Editing a nanobody against a putative pre-16S rRNA nuclease

The target is a putative bacterial pre-16S rRNA nuclease: MRFLAIDVGEKRIGLAITDPTNTIALEHSVVSPDQFKEKLQELFETEGVGAIVVGRPRNLNGDLGPQSKKIEDFIKKEVVGINIEIIWEDESLTSKMAEDELKRKGYSGKEIKEKVDVVAARIILESYLRRI

The starting nanobody, numbered sequentially along its chain, is: QVQLQESGGGLVQAGGSLRLSCAASGQTFGIFIMGWFRQAPGKEREFVALIRLLVDKTYYADSVQGRFTISRDNAETTVYLQMNSLKPEDTAVYYCAALAGKASGRQSAYTYWGQGTQVTVSS

Computed backbone of the complex, before any changes:
Amino acid sequence: MRFLAIDVGEKRIGLAITDPTNTIALEHSVVSPDQFKEKLQELFETEGVGAIVVGRPRNLNGDLGPQSKKIEDFIKKEVVGINIEIIWEDESLTSKMAEDELKRKGYSGKEIKEKVDVVAARIILESYLRRI
Amino acid sequence: QVQLQESGGGLVQAGGSLRLSCAASGQTFGIFIMGWFRQAPGKEREFVALIRLLVDKTYYADSVQGRFTISRDNAETTVYLQMNSLKPEDTAVYYCAALAGKASGRQSAYTYWGQGTQVTVSS
Repeated sequence: MRFLAIDVGEKRIGLAITDPTNTIALEHSVVSPDQFKEKLQELFETEGVGAIVVGRPRNLNGDLGPQSKKIEDFIKKEVVGINIEIIWEDESLTSKMAEDELKRKGYSGKEIKEKVDVVAARIILESYLRRI
Repeated sequence: QVQLQESGGGLVQAGGSLRLSCAASGQTFGIFIMGWFRQAPGKEREFVALIRLLVDKTYYADSVQGRFTISRDNAETTVYLQMNSLKPEDTAVYYCAALAGKASGRQSAYTYWGQGTQVTVSS
């Protein structure tokens, strides 16, 4: 069963998935919040997803803040009615790391804006894979 | 393992209605599709309806379209089949089934099965 990483944003949600051996994180897609349930259903049906890895930011003092609560509430609401393991991956600076990676690779500002969410999802998934 | 338990079957007059329930229990991890099949005496088991649980999208066999409605509760442990305008040819044992994989009307795609509940529609 593969891992699906989710970078929750207000307008865009980044998705990354492991390869079939759970060894590497692969960028997948970006969806809007209103497309998210259908995309999850598709991935659950076709890719053999066993758990979702959801990034949640911590405050500078290390505590979960209001944004993390919003992300948790959103995710729990979106997966109500099915039994799926939710793994919370605490994060900081993931969007910055994604942006910096894209700049180093020579992407334009427009390309960075389009890709940052999926790269952030991959970074979340890589962080999780390193921990386990 | 997943156990599926049907209830709500019985005897009803033609034109009547019944509501079947299917309660899922055990390790329901990875179940995103549930459905109903039926088997009349001397016939093969046939697809009736399915629901894609996360998005509540439903699909029906042509023979029941417009008369039967599959649904689930918000607590997500129970799936229903509302059967209206029942006909004698709807007489069968009705089975609840669950699938971990791509949505399908083929019984061979379904991993978990209930024991069945009898529905008898008299003339």

All structures and binding changes here are computed predictions, not lab measurements.

1. The first trial is p.Phe32Leu/p.Arg52Tyr. In the nanobody's CDR1, Phe32 rests against target Phe44 and Ile82 and hydrogen-bonds to Gln41 through its backbone. In CDR2, Arg52 lies against target Gln41 and forms salt bridges with Glu38 and Glu45. The predicted outcome is a greatly destabilized complex. Leu32 keeps the hydrophobic contacts but loses the hydrogen bond, and Tyr52 touches only Gln41. Binder Ile33 and Leu54 lose interactions too. Removing a positive charge beside the glutamates probably hurts, though either edit could contribute.

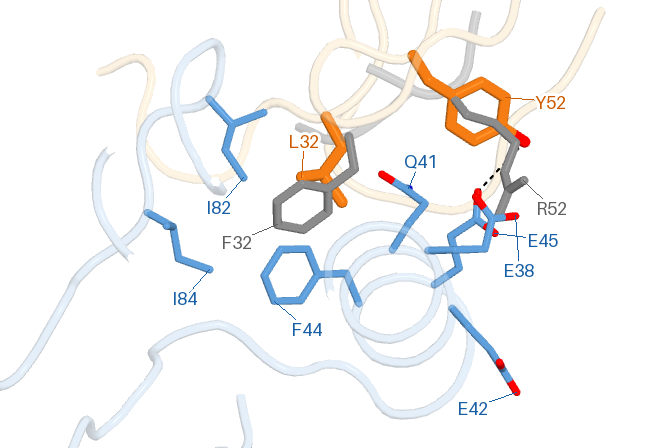
The p.Phe32Leu/p.Arg52Tyr edits near target Glu38, Gln41, Phe44 and Glu45, with old side chains gray, new ones orange and target residues blue. In every panel, a dashed line is a polar contact in that particular model; some don't hold up in repeat predictions, and the text doesn't count them.

2. In p.Phe32Tyr/p.Gly101Ser, the ring against target Phe44 and Ile82 gains a hydroxyl, and a CDR3 glycine that grazes Glu45 gains a side chain. If I had to sum up the prediction, it'd be much worse. The nanobody shifts, Tyr32 keeps Gln41 and Phe44 but leaves Ile82, and Ser101 finds no lasting partner. The hydroxyl may suit this hydrophobic patch poorly.

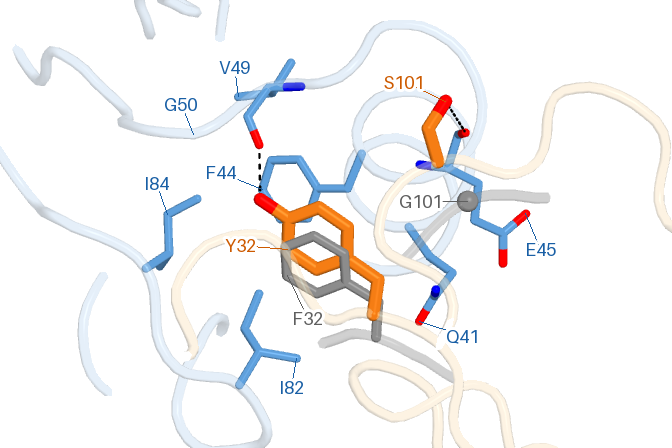
The p.Phe32Tyr/p.Gly101Ser edits, with target Gln41, Phe44, Glu45 and Ile82.

3. Next comes p.Phe29Ser/p.Leu53Tyr/p.Ala103Asn. CDR1's Phe29 lies along the target loop at Asn83, Ile84 and Glu85. CDR2's Leu53 brushes target Gln41 and Ile82, and CDR3's Ala103 brushes Glu45. Relative to the starting design, predicted binding deteriorates sharply. Ser29 just reaches Asn83, Tyr53 stays peripheral, and Asn103 grazes Met1. Packing seems to be lost with nothing to replace it, but no single edit can be blamed.

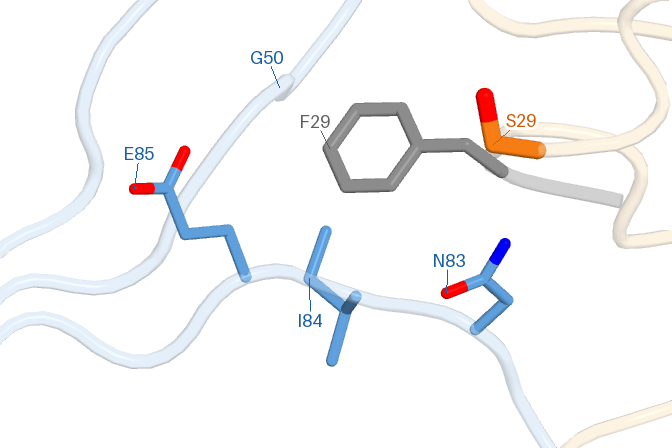
The p.Phe29Ser edit beside target Asn83, Ile84 and Glu85.

4. With p.Arg52Pro/p.Gly101Tyr, the arginine bridging target Glu38 and Glu45 is replaced, as is the glycine at the edge of Glu45. The calculation suggests far poorer binding. No reliable placement emerges, so new contacts can't be read. Proline removes the charge and constrains the backbone, while tyrosine adds bulk, and either might upset the fit.

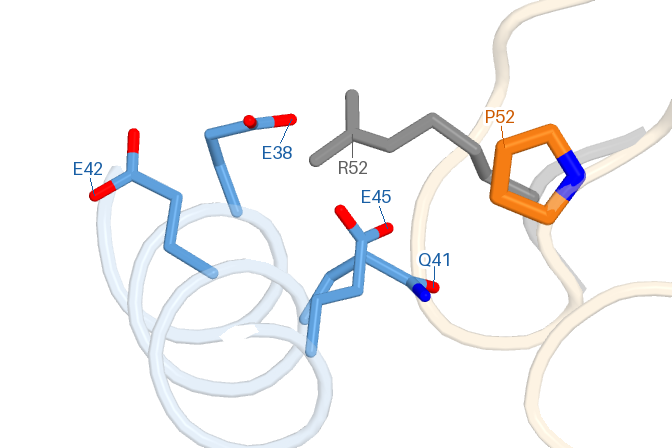
The p.Arg52Pro edit, overlaid on the earlier design's pose, with target Glu38, Gln41 and Glu45.

5. The pair p.Leu53Ser/p.Leu54Trp changes neighbors in CDR2. Leu53 skims the target, whereas Leu54 nestles among target Lys37, Leu40, Gln41, Phe44, Val79 and Ile82, with a backbone hydrogen bond to Gln41. From what the model says, the pair likely diminishes binding a great deal. The binding geometry becomes uncertain. Tryptophan may be too large for the leucine's pocket, although the serine's effect can't be separated out.

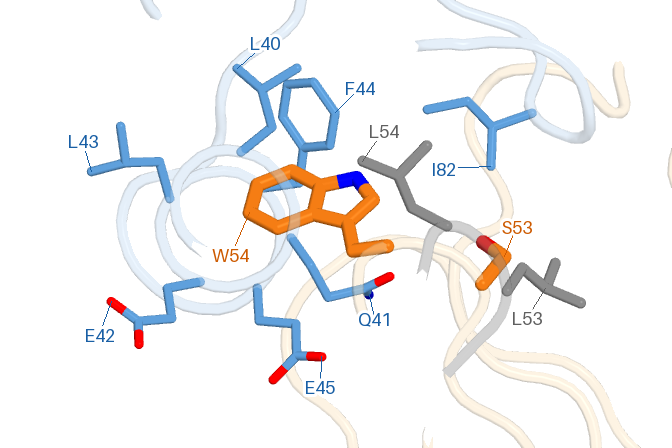
The p.Leu53Ser/p.Leu54Trp edits, superposed on the earlier pose, with target Leu40, Gln41, Phe44 and Ile82.

6. On its own, p.Arg52Ser shortens the side chain that spans target Glu38, Gln41 and Glu45. It yields a binder expected to grip much less firmly than the starting design. The model can't settle on a pose. This trial isolates position 52, and the likely explanation also fits tyrosine and proline: none offers a long, positively charged side chain to the helix's acidic face.

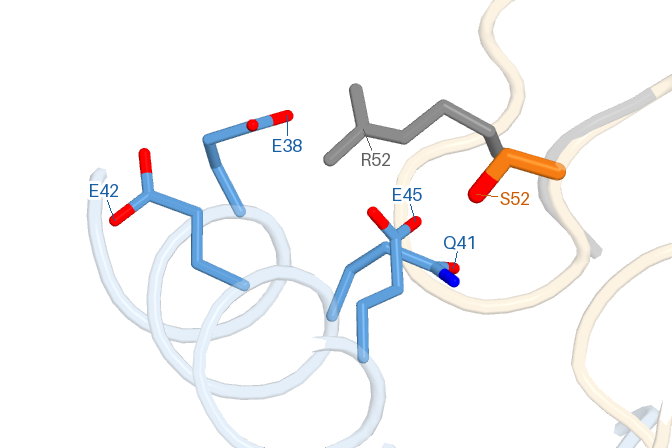
The p.Arg52Ser edit, placed on the earlier pose, with target Glu38, Gln41 and Glu45.

7. In p.Phe29Asn/p.Ile33Val/p.Lys57Arg, the outgoing residues are the phenylalanine along target Asn83 to Glu85, a CDR1 isoleucine against Glu45, and a CDR2 lysine with no stable contact. The predicted outcome is a more stable complex, and this becomes the current lead. Asn29 touches Asn83, Val33 stays against Glu45, and Arg57 forms a salt bridge with Glu38. Binder Ala103 also gains a backbone hydrogen bond to Glu45. The added polar pairing may explain the gain, but the three edits share the credit.

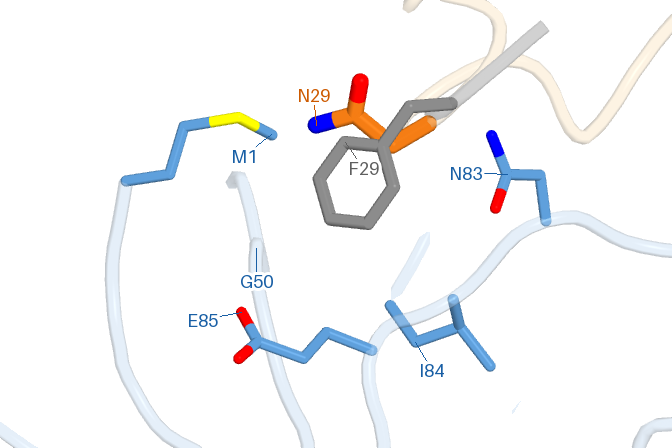
The p.Phe29Asn edit next to target Asn83, Ile84 and Glu85.

8. Building on that design, p.Gly30Asn/p.Leu53Gln/p.Ala103Lys alters all three CDRs. Gly30 lightly touches target Met1 and Asn83, Leu53 skims Gln41 and Ile82, and Ala103 has its backbone bond to Glu45. My short verdict on the prediction is far worse. With no trustworthy pose, the cause stays open. Larger polar side chains may not fit where the loops approach the target closely.

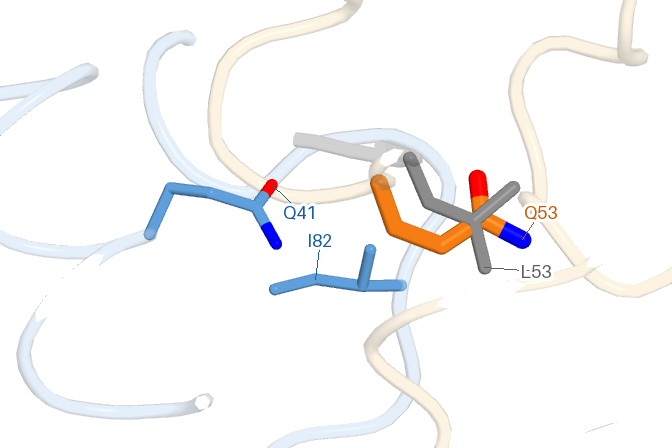
The p.Leu53Gln edit, overlaid on the earlier pose, with target Gln41 and Ile82.

9. The single edit p.Phe32Val trims the ring that meets target Phe44 and Ile82, at a position whose backbone bonds to Gln41. Against the current lead, modelled binding falls steeply. The nanobody has no convincing placement. Valine branches right beside the backbone, which might distort the loop, but there are no contacts to confirm that.

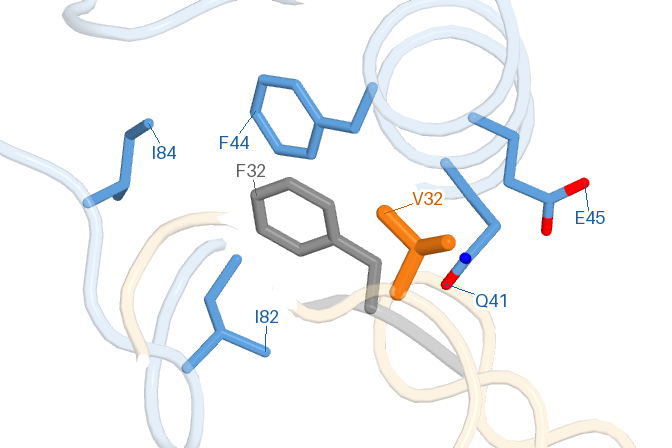
The p.Phe32Val edit, set on the earlier pose, with target Gln41, Phe44 and Ile82.

10. In p.Val55Leu/p.Gly105Arg, CDR2's Val55 sits against target Lys37, Glu38 and Gln41, bonding to Gln41 through its backbone, while CDR3's Gly105 has no regular partner. The calculation suggests better binding, so both edits join the current lead. Leu55 keeps the same contacts, and Arg105 makes no steady ones. In the framework, Arg72 now hydrogen-bonds to the backbone of target Val80, and Asn74 leans on that residue, though Arg52 loses its bridge to Glu38. The longer leucine may reseat the nanobody, but an indirect effect of Arg105 is also possible.

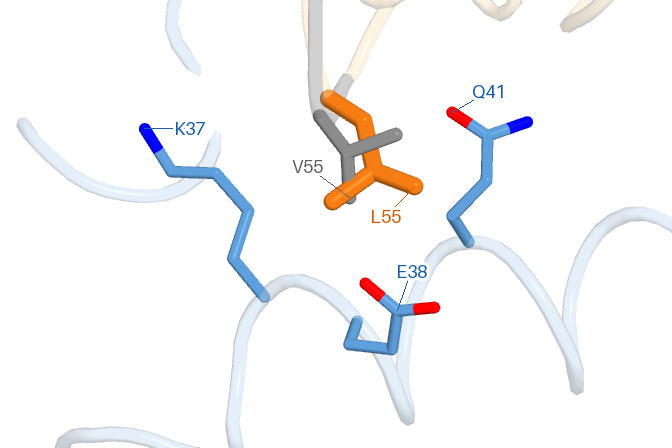
The p.Val55Leu edit against target Lys37, Glu38 and Gln41.

11. The combination p.Phe32Tyr/p.Leu54Asn/p.Gly101Gln replaces the two hydrophobic residues that share target Phe44 and Ile82, plus the glycine near Glu45. According to the model, it likely weakens binding severely. No dependable pose is found. Asparagine in Leu54's largely hydrophobic pocket is a plausible cause, though the other edits may add to it.

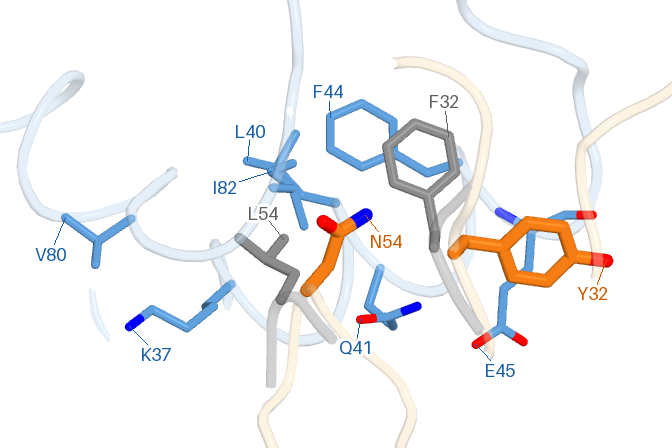
The p.Leu54Asn and p.Phe32Tyr edits, superposed on the earlier pose, with target Leu40, Gln41, Phe44 and Ile82.

12. With p.Phe32Ala, only a methyl group remains of the side chain touching target Phe44 and Ile82. The resulting binder is predicted to grip more firmly and becomes the current lead. Ala32 gives up that packing but keeps the backbone bond to Gln41. Binder Gly30 gains a backbone-to-backbone hydrogen bond with target Asn83, and Leu53 settles onto Ile82, while Asn29 stops packing against Asn83. Removing the ring seems to let the loops sit closer, which the bulkier, branched valine perhaps doesn't allow.

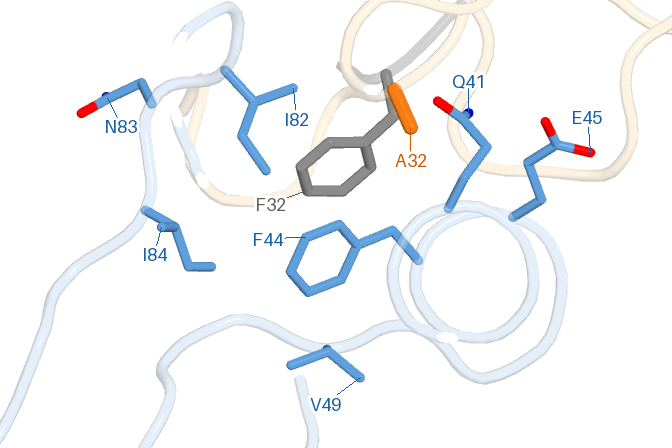
The p.Phe32Ala edit, with target Gln41, Phe44, Ile82 and Asn83.

13. The edit p.Ala32Ser adds a hydroxyl to that alanine, which holds target Gln41 through its backbone. The computed outcome is a strongly destabilized complex, so alanine stays. Ser32 keeps that bond, adds a side-chain bond to Gln41 and touches Phe44. Binder Asn29 picks up target Gly50 and Ile84, while Ala103 loses its bond to Glu45. These contacts don't readily explain so large a drop, though a hydroxyl may be costly to bury beside Phe44.

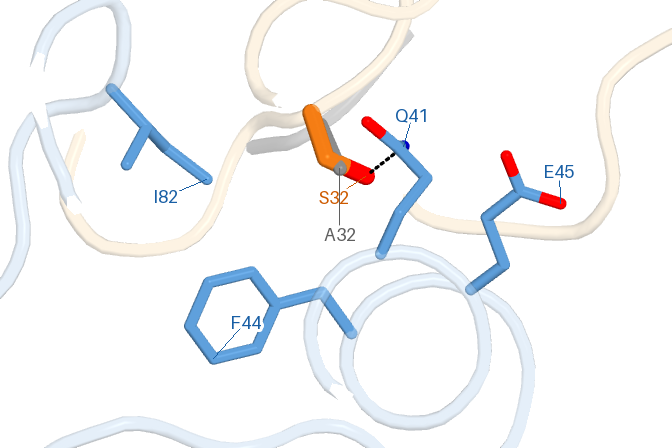
The p.Ala32Ser edit near target Gln41, Phe44 and Glu45.

14. In p.Leu53Gln/p.Leu55Asn, amides replace the leucine on target Ile82 and the leucine against Lys37, Glu38 and Gln41. Summed up briefly, the prediction is much worse. The model no longer places the nanobody with confidence. Both leucines probably supply nonpolar packing that amides can't match, including against the carbon stems of the target's polar side chains.

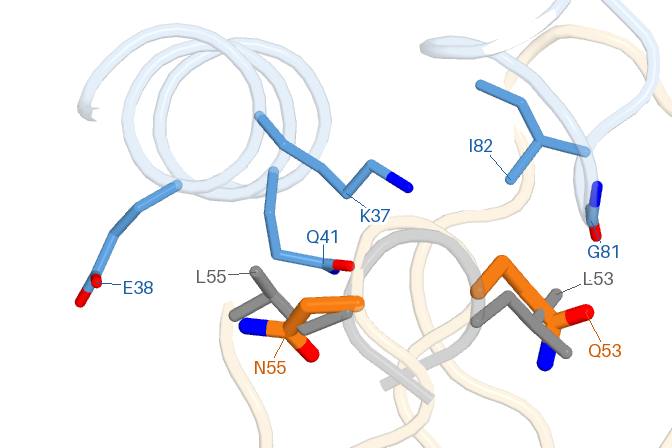
The p.Leu53Gln/p.Leu55Asn edits, overlaid on the earlier pose, with target Lys37, Glu38, Gln41 and Ile82.

15. Taken alone, p.Leu53Tyr puts an aromatic ring in place of the leucine resting on target Ile82. Relative to the current lead, predicted binding deteriorates heavily. Tyr53 makes a backbone bond to Gln41 and lies against Gly81 instead of Ile82. Binder Arg72 loses its contact with Gly81, and Ala103 its bond to Glu45. The ring appears to crowd the framework arginine away and disturb the wider fit.

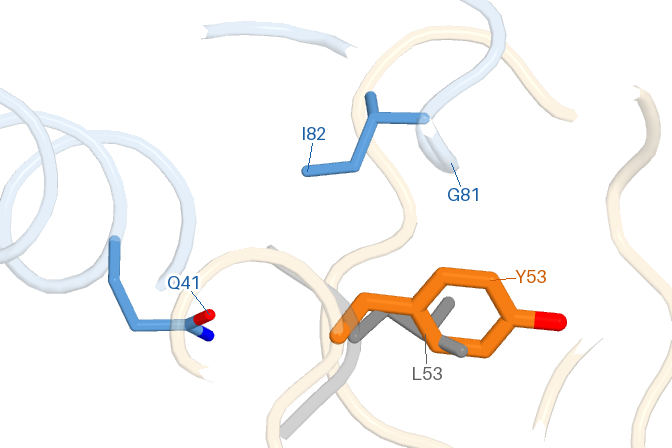
The p.Leu53Tyr edit, with target Gln41, Gly81 and Ile82.

The best design comes from trial 12 and is predicted to bind far better than the start, with a confidently modelled interface. It carries p.Phe29Asn/p.Phe32Ala/p.Ile33Val/p.Val55Leu/p.Lys57Arg/p.Gly105Arg: QVQLQESGGGLVQAGGSLRLSCAASGQTNGIAVMGWFRQAPGKEREFVALIRLLLDRTYYADSVQGRFTISRDNAETTVYLQMNSLKPEDTAVYYCAALAGKASRRQSAYTYWGQGTQVTVSS

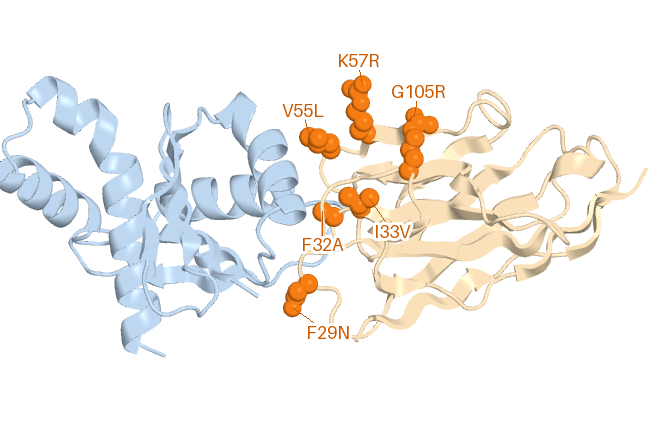
The whole final complex, with the target pale blue, the binder pale orange and side chains that differ from the start as orange spheres.

The predictions favor a binder that covers the target helix from Lys37 to Glu45 and the loop from Val80 to Glu85. At the center, binder Leu54 fills the pocket around target Leu40, Phe44, Val79 and Ile82. Leu53 covers Ile82, and Leu55 lies across the helix. Medium-sized aliphatic side chains seem to suit all three positions. The acidic face favors Arg52, whose salt bridge to Glu45 persists. Arg57 arrived in an improved design, but its bridge to Glu38 isn't a clear part of the final interface.

Backbone hydrogen bonds carry much of the rest. Binder Ala32, Leu54 and Leu55 hold target Gln41, while Lys102 and Ala103 hold Glu45, with Val33 packed alongside. Along the target loop, binder Thr28 and Gly30 bond to Asn83, Asn29 bonds to the backbone of Glu85, and framework Arg72 and Asn74 meet Val80 and Gly81.

Position 32 is best served by alanine, with phenylalanine tolerated and valine and serine strongly disfavored. The predictions also argue against removing the charge at 52 or putting tyrosine at 53. Polar replacements at 53 to 55 and tryptophan at 54 look risky too, although they were only tried alongside other edits.